User: The target is protein archease from Ictalurus punctatus.

Target sequence: MNDRELDLTEAQKAIKAKYPAINKKYEYLDHTADVQLHSWGDTLEEAFEQCAMAMFGYMTDTETVEPIDTIEIESEGDDLESLLFHFLDDWLFKFSADAFFVPREVKVLQLDRMRFTIRSIGWGEEFNLAKHPQGTEVKAITYSAMQICDKEKPEIFAIIDI

Starting nanobody, numbered sequentially: EVQLVESGGGLVQPGRSLTLSCAASGFTIGIGGMGWYRQAPGKQRELVALIAFGQTLYADSVKGRFTISRDNAKNSIYLQMNSLRPEDTALYYCAKLRKFVGALEPDAVDYWGQGTQVTVSS

Backbone model:
């Protein structure tokens, strides 16, 4: 847990009061100079969603984000690991280099385990320095120690470069 | 040890331009939150400009005249000040923003520089 609650503007407090609290199914684990994302869900699709939200939660407080715009992304890979890599990287691109989009929620619409494709949608808005508190830059997704467990309780471990 | 060193201040005539520089050491600025603040004699320190995650924010009094920018190769930020007015006279501080604190909150700044004086007079 953080040592200190985030300081919020009156507008940010109003957003938190307006929307239900986000049910986070992820955590951050210590890893030398990087951070390890650990996410889970009732399905593999949910574990993917939560991994994306963990990444964005490291960069800002997603509770301050309003779900007023949508972006749909289609990603592909050669196996589940590269699919996860490109899924996270495509979402990171939307934030870092394209639309400056930050989602409050990401939902996987279809995860095709035979073709290794994923179609996802995010509800959020453009990052706004006056509205969203800045966290830590995510520079890249890595394959280091990446684990995708698809069993009774699906979970994901992924290291991001910060 | 985190350090922020401002330079480029001076005495200028109204209508002229100045560029302030701030060199950071002890950390890499990346796309993280940095900014410029100023304090005129007898006044409270006020926000001038912020930059974070590819976004900028300016005080209303300087919009259209001042531009904040970043050069990651030099680990520095800059403030280009055009069309300077006597009311821009102040001690200008470079700042590193605290993470996960609203950028407009009173305690948004993690580290301050020592400041560089800008004086605009005829």
């Amino acid at each position: 847990m953080n040592d200190r609650e985030l300081d919020l503007t009156e507008a940010q407090k109003a957003i938190k009061a307006k929307y239900p609290a986000i049910n986070k199914k992820y955590e951050y684990l210590d890893h030398t100079a990087d951070v390890q994302l650990h996410s889970w869900g009732d399905t593999l699709e949910e574990a993917f969603e939560q991994c994306a939200m963990a990444m964005f939660g490291y960069m800002t407080d997603t509770e301050t984000v309003e779900p007023i715009d949508t972006i749909e992304i289609e990603s592909e890979g050669d196996d589940l690991e590269s699919l996860l890599f490109h899924f996270l990287d495509d979402w990171l691109f939307k934030f870092s280099a394209d639309a400056f989009f930050v989602p409050r929620e990401v939902k996987v619409l279809q995860l095709d385990r035979m073709r290794f494709t994923i179609r996802s949608i995010g509800w959020g808005e453009e990052f706004n320095l006056a509205k969203h508190p800045q966290g830590t830059e995510v520079k890249a997704i890595t394959y280091s120690a990446m684990q995708i467990c698809d069993k009774e309780k699906p979970e994901i471990f992924a290291i991001i470069d910060i | 040890e985190v350090q922020l060193v401002e330079s480029g201040g001076g005495l200028v005539q109204p209508g002229r331009s100045l560029t302030l520089s701030c060199a950071a050491s002890g950390f890499t600025i990346g796309i993280g939150g940095m900014g410029w603040y100023r304090q005129a004699p007898g006044k409270q320190r006020e926000l001038v400009a912020l930059i974070a995650f590819g976004q900028t924010l300016y005080a209303d009094s300087v919009k259209g005249r001042f531009t904040i920018s970043r050069d990651n190769a030099k680990n520095s930020i800059y403030l280009q000040m055009n069309s300077l007015r006597p009311e821009d006279t102040a001690l200008y501080y470079c700042a590193k923003l605290r993470k996960f604190v609203g950028a407009l909150e009173p305690d948004a700044v993690d580290y301050w520089g020592q400041g560089t004086q800008v004086t605009v007079s005829s």

Model: Every structure and outcome here is a computed prediction, not a laboratory measurement.

User: Binder F53 in CDR2 nestles among target M59, F95, F127, Q134 and E137, while E105 in CDR3 meets target D7 and T9. Would F53I/E105A be predicted to bind less well than the starting sequence?

Model: Yes, far less well, with no reliable pose. A β-branched isoleucine may fit the pocket poorly, and alanine cannot keep E105's hydrogen bond to the target T9 backbone. Either could be responsible.

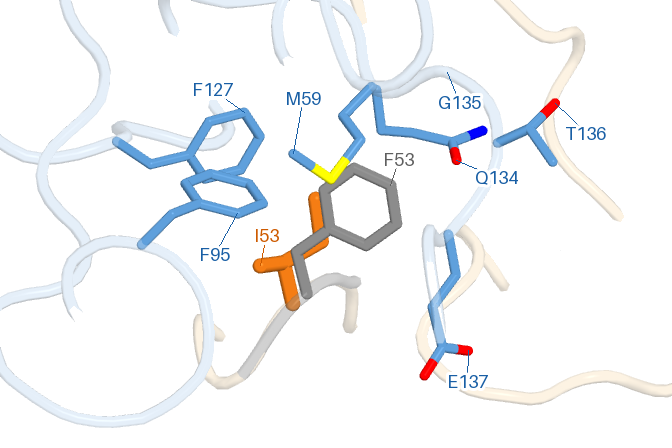
F53I near target M59, F95 and F127, with the old side chain gray, the new one orange and target residues blue. These views use one predicted model apiece and draw its polar contacts as dashes; some don't hold up in repeat predictions, and the text doesn't count them.

User: Binder A52 touches target L129 and Q134, and binder D107 lies near the like-charged target D7. How does A52H/D107K affect recognition?

Model: Predicted recognition suffers greatly, and the binder's placement becomes uncertain. Lysine should ease the repulsion, so crowding by histidine seems the likelier cause.

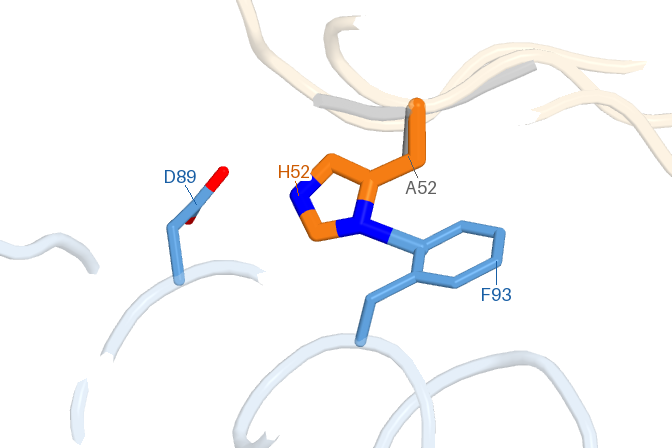
A52H with target D89 and F93, the old binder overlaid on the new pose.

User: Claim: E105H, changing the binder's contact with target D7 and T9, makes a better binder. Agree or disagree?

Model: Disagree; it is predicted to be about equal. Histidine keeps both neighbours and hydrogen-bonds to the backbone of target L6 and L8 instead of T9, apparently an even trade. The starting sequence remains the parent.

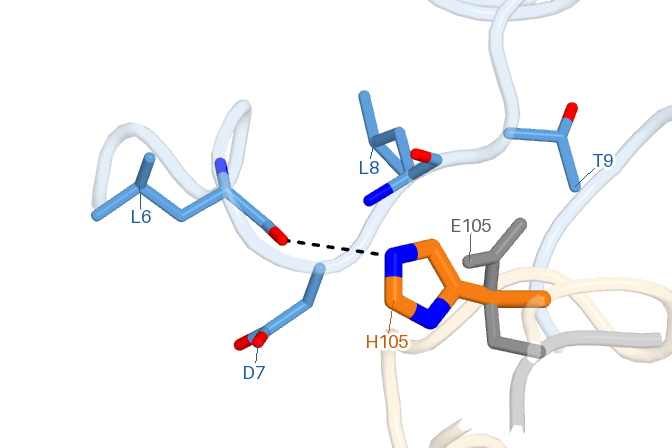
E105H beside target L6, D7, L8 and T9.

User: Binder G32 in CDR1 grazes target Q134, and A52 rests against target L129 and Q134. Would G32L/A52I bind less well than the parent sequence?

Model: Yes, predicted binding is far weaker, and no convincing complex emerges. Both substitutions add bulk near target Q134, where room may be limited.

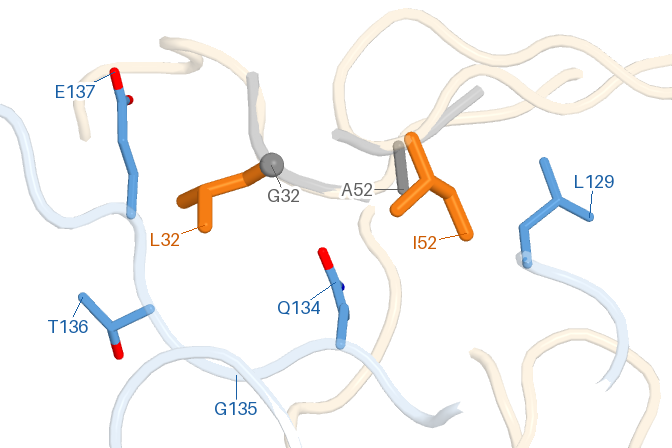
G32L/A52I near target L129 and Q134 to E137.

User: Binder I51 only brushes target L129, while Q55 lies against target F127 and hydrogen-bonds to its backbone. Can you help me understand the effect of I51F/Q55V?

Model: Modelled recognition falls sharply, leaving no trustworthy pose. Valine cannot make glutamine's hydrogen bond, and phenylalanine might disturb the fold beneath CDR2.

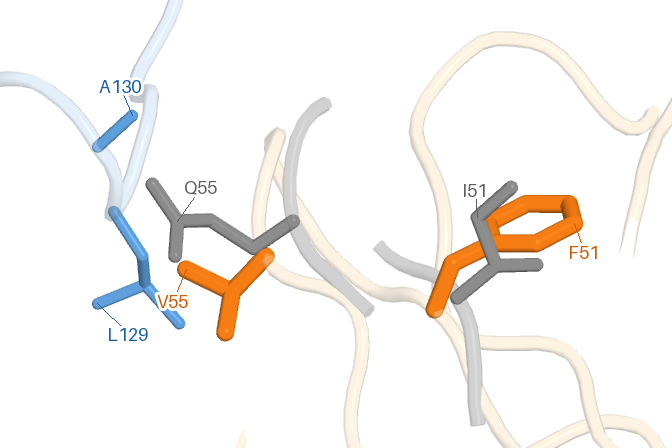
I51F/Q55V with target L129 and A130, the old binder overlaid on the new pose.

User: Q55M/L57Y replaces the binder residues touching target F127 and A130, respectively. Claim: it binds better. Agree or disagree?

Model: Disagree; it is predicted to bind far worse, without a dependable pose. Losing the glutamine hydrogen bond is again plausible, though tyrosine may also be too large.

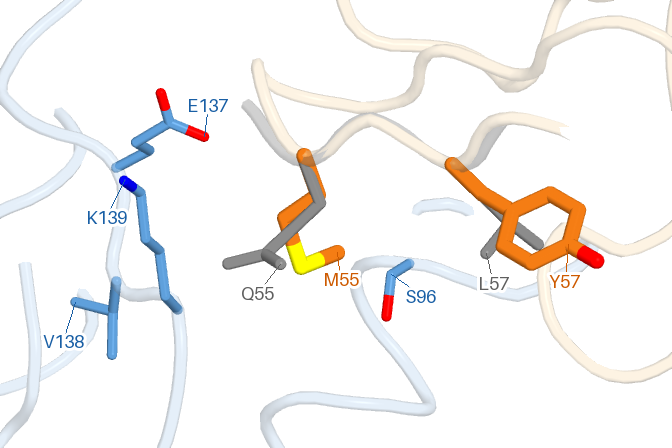
Q55M/L57Y with target S96 and E137 to K139, the old binder overlaid on the new pose.

User: Binder G102 in CDR3 hardly reaches target Q12 and P133. Would G102N bind less well?

Model: No, it is predicted to bind better. Asparagine contacts target T9 and Q12 and hydrogen-bonds to the backbone of target A130 and K131, probably helping by bridging two stretches of the target. This design becomes the parent sequence.

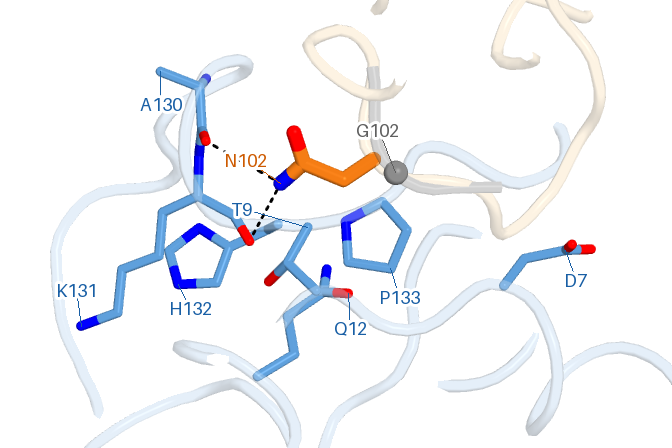
G102N among target T9, Q12, A130 and K131.

User: Binder A52 now touches target L129, and Q55 meets target F100, F127 and L129. What does A52V/Q55W do to recognition?

Model: It suffers severely in the prediction, with no well-defined pose. Both side chains grow, possibly crowding this target loop, and tryptophan is unlikely to preserve the bond to the target F127 backbone.

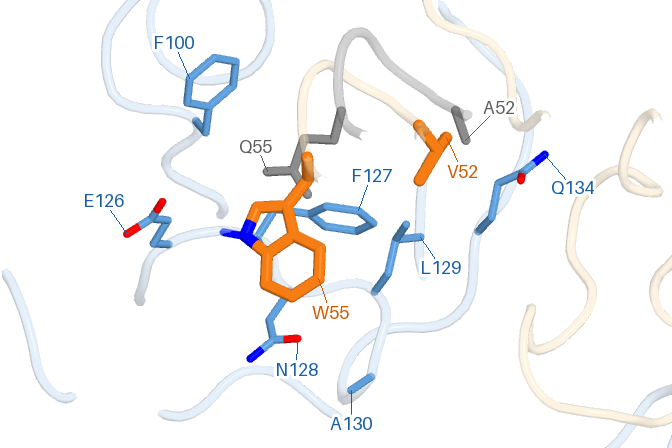
A52V/Q55W near target F100, F127 and L129.

User: Binder K99 in CDR3 lies on target G135 and hydrogen-bonds to target T136. Claim: K99L is a better binder. Do you agree?

Model: I disagree; predicted binding is about equal, so the parent stays. Leucine still covers target G135 but loses the hydrogen bond. Backbone bonds also shift from binder I31 to G30 and G32, which may compensate.

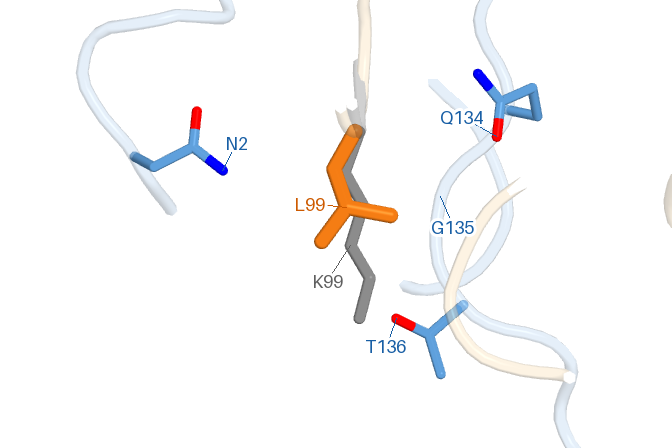
K99L beside target Q134, G135 and T136.

User: Binder G32 skims target Q134 and G135, and K99 contacts target G135 and T136. Would G32Y/K99L bind less well than the parent sequence?

Model: Yes, less well, by prediction. Tyrosine scarcely reaches target Q134, and binder I31 loses its backbone bond to target E137 while gaining one to Q134. Since K99L alone is neutral, tyrosine is the likely cause, perhaps by shifting CDR1 in this sequence.

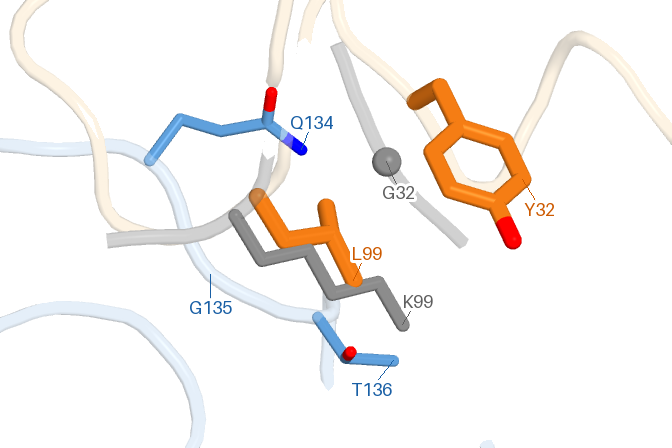
G32Y/K99L near target Q134, G135 and T136.

User: The backbone of binder G33 hydrogen-bonds to target Q134, and E105 rests on target T9. I wonder how G33Q/E105S affects recognition.

Model: Predicted recognition suffers. Glutamine merely keeps the existing bond, serine only grazes target D7, and binder F53 slips away from target M59 and G135. Looser packing may explain the decline, but neither substitution is isolated.

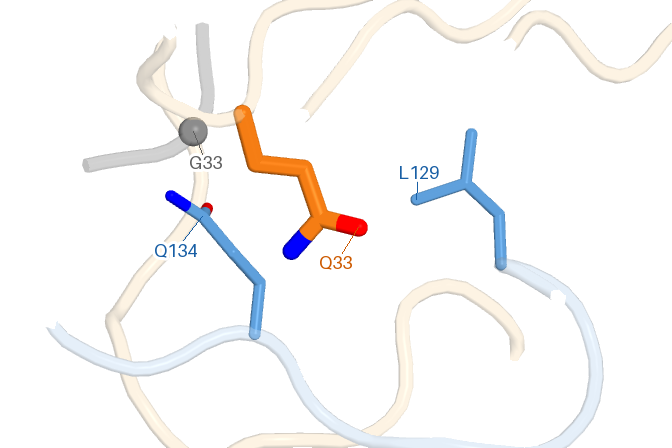
G33Q near target L129 and Q134.

User: Binder I31 touches target T136 and pairs backbones with target E137, while F53 fills the pocket at target M59, F95 and F127. Claim: I31H/F53L binds better. Agree or disagree?

Model: Agree, it is predicted to bind better. Histidine keeps those contacts and reaches target I162, hydrogen-bonding to its backbone. Leucine still occupies the pocket, suggesting that an aromatic ring is unnecessary there. Either may supply the gain, and both enter the parent sequence.

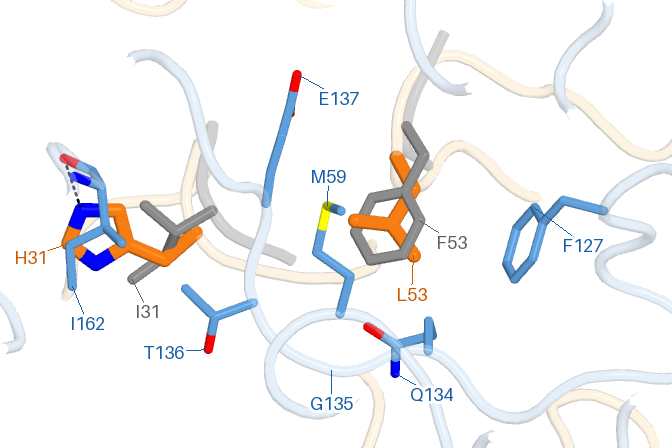
I31H/F53L among target M59, F127, T136, E137 and I162.

User: Binder G30 and T56 make only glancing contact with target E137 and L129, respectively. Would G30R/T56V bind less well?

Model: No, it is expected to bind about as well, and is not carried forward. Arginine bonds to the target I162 backbone while valine stays peripheral. Binder H31 loses its backbone pairing with target E137, possibly cancelling the gain.

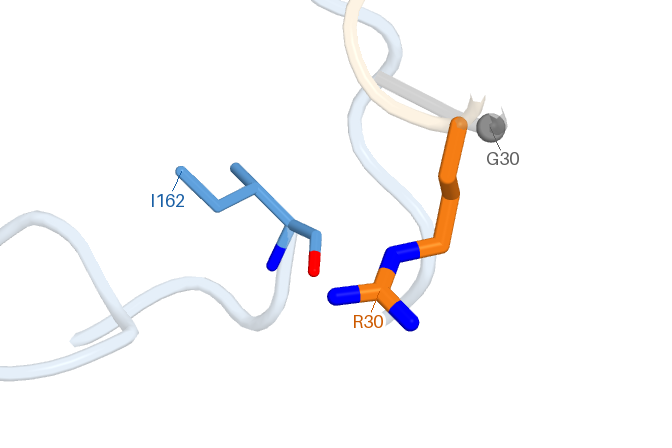
G30R beside target I162.

User: Binder L53 sits against target M59, F95 and F127, and N102 bonds to the backbone of target A130 and K131. What is the effect of L53M/N102G?

Model: Predicted recognition looks essentially the same, so the parent stays. Methionine fills the same pocket and adds target T136, while glycine gives up asparagine's bonds. New contacts, including binder F100 with target Y58, may offset that loss.

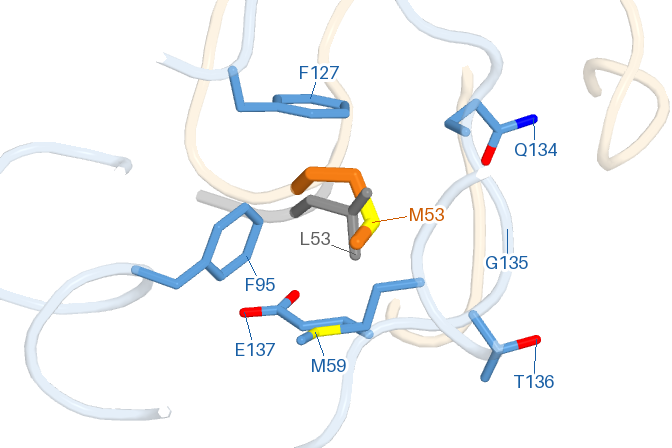
L53M among target M59, F95, F127 and T136.

User: Binder V101 lightly touches target P133 and Q134. Claim: V101Y improves on the parent sequence. Agree or disagree?

Model: Disagree; computed binding is far worse. Y101 lies against target Q134 and pairs with its backbone, but binder H31 loses its bonds to the backbone of target E137 and I162. The large ring may push the binder out of register.

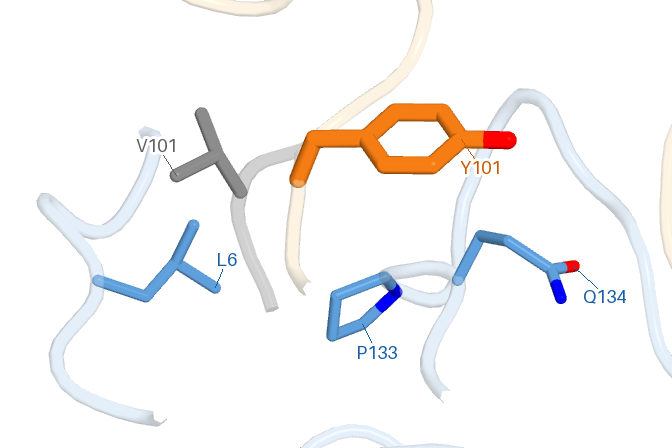
V101Y near target L6, P133 and Q134.

User: In the current parent, binder G32 still skims target Q134 and G135, and K99 contacts target G135 and T136. Would G32Y/K99L bind less well here?

Model: No, here it is predicted to bind better, and it becomes the parent sequence. Leucine stays on target G135, tyrosine has no stable target contact, and binder H31 trades its bonds to target E137 and I162 for one to T136. These contacts do not explain the gain, but the reversal suggests that the pair depends on I31H/F53L, perhaps through the shape of CDR1.

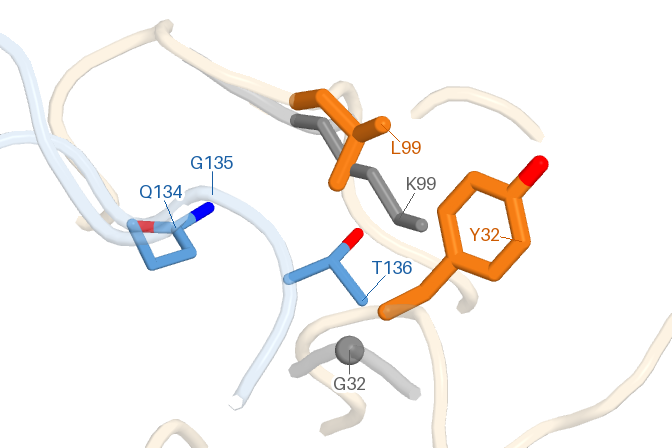
G32Y/K99L beside target Q134, G135 and T136.

User: Binder F100 lies among target R4, Y58, T60, D61 and G135 and pairs backbones with target Q134. How does F100E affect recognition?

Model: Modelled recognition suffers greatly. The backbone pairing survives, but glutamate rests only against target M1, and binder N102 loses target T9 and K131. The ring probably provides a broad anchor that a charged side chain near target D61 cannot replace.

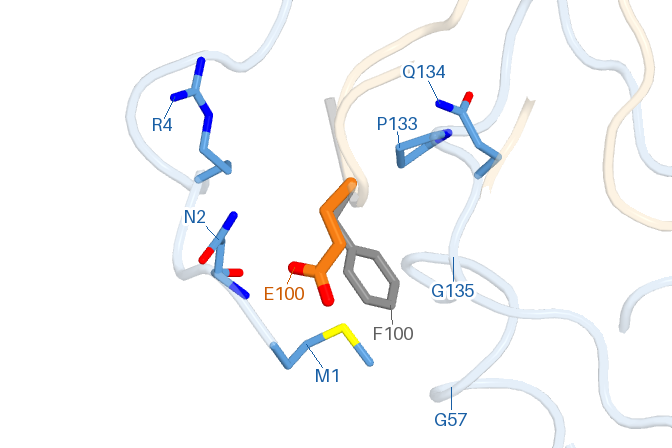
F100E near target M1, R4, Q134 and G135.

User: Which design ranks best overall?

Model: The one carrying I31H/G32Y/F53L/K99L/G102N, which has a confidently modelled interface and is predicted to bind far better than the start.

Its sequence: EVQLVESGGGLVQPGRSLTLSCAASGFTIGHYGMGWYRQAPGKQRELVALIALGQTLYADSVKGRFTISRDNAKNSIYLQMNSLRPEDTALYYCAKLRLFVNALEPDAVDYWGQGTQVTVSS

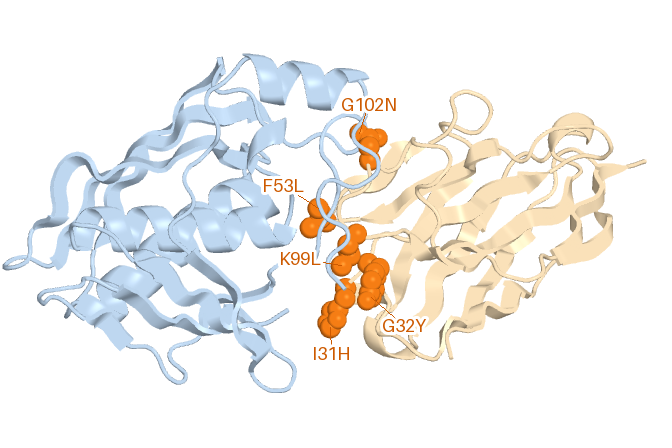
The whole final complex, with the target pale blue, the binder pale orange and side chains that differ from the start as orange spheres.

User: What does this target want from a binder?

Model: The predictions favor two hydrophobic binder anchors: an aromatic F100 against target Y58 and T60, and leucine, or perhaps methionine, at 53 against target M59 and F127. Around them, they favor polar side chains that reach the target's backbone, with binder Q55 bonding to target F127 and N102 to target A130 and K131, although the loss of N102 can be offset. Binder H31 suits the surface at target T136 and I162, and G32Y/K99L helps only in the design that also has I31H/F53L. Binder positions 30, 56, 99 and 105 tolerate some change.

The predictions disfavor glutamate at binder position 100 and tyrosine at 101. They also argue for keeping A52 small and Q55 intact: every design altering either fares far worse, though each also carries a second substitution.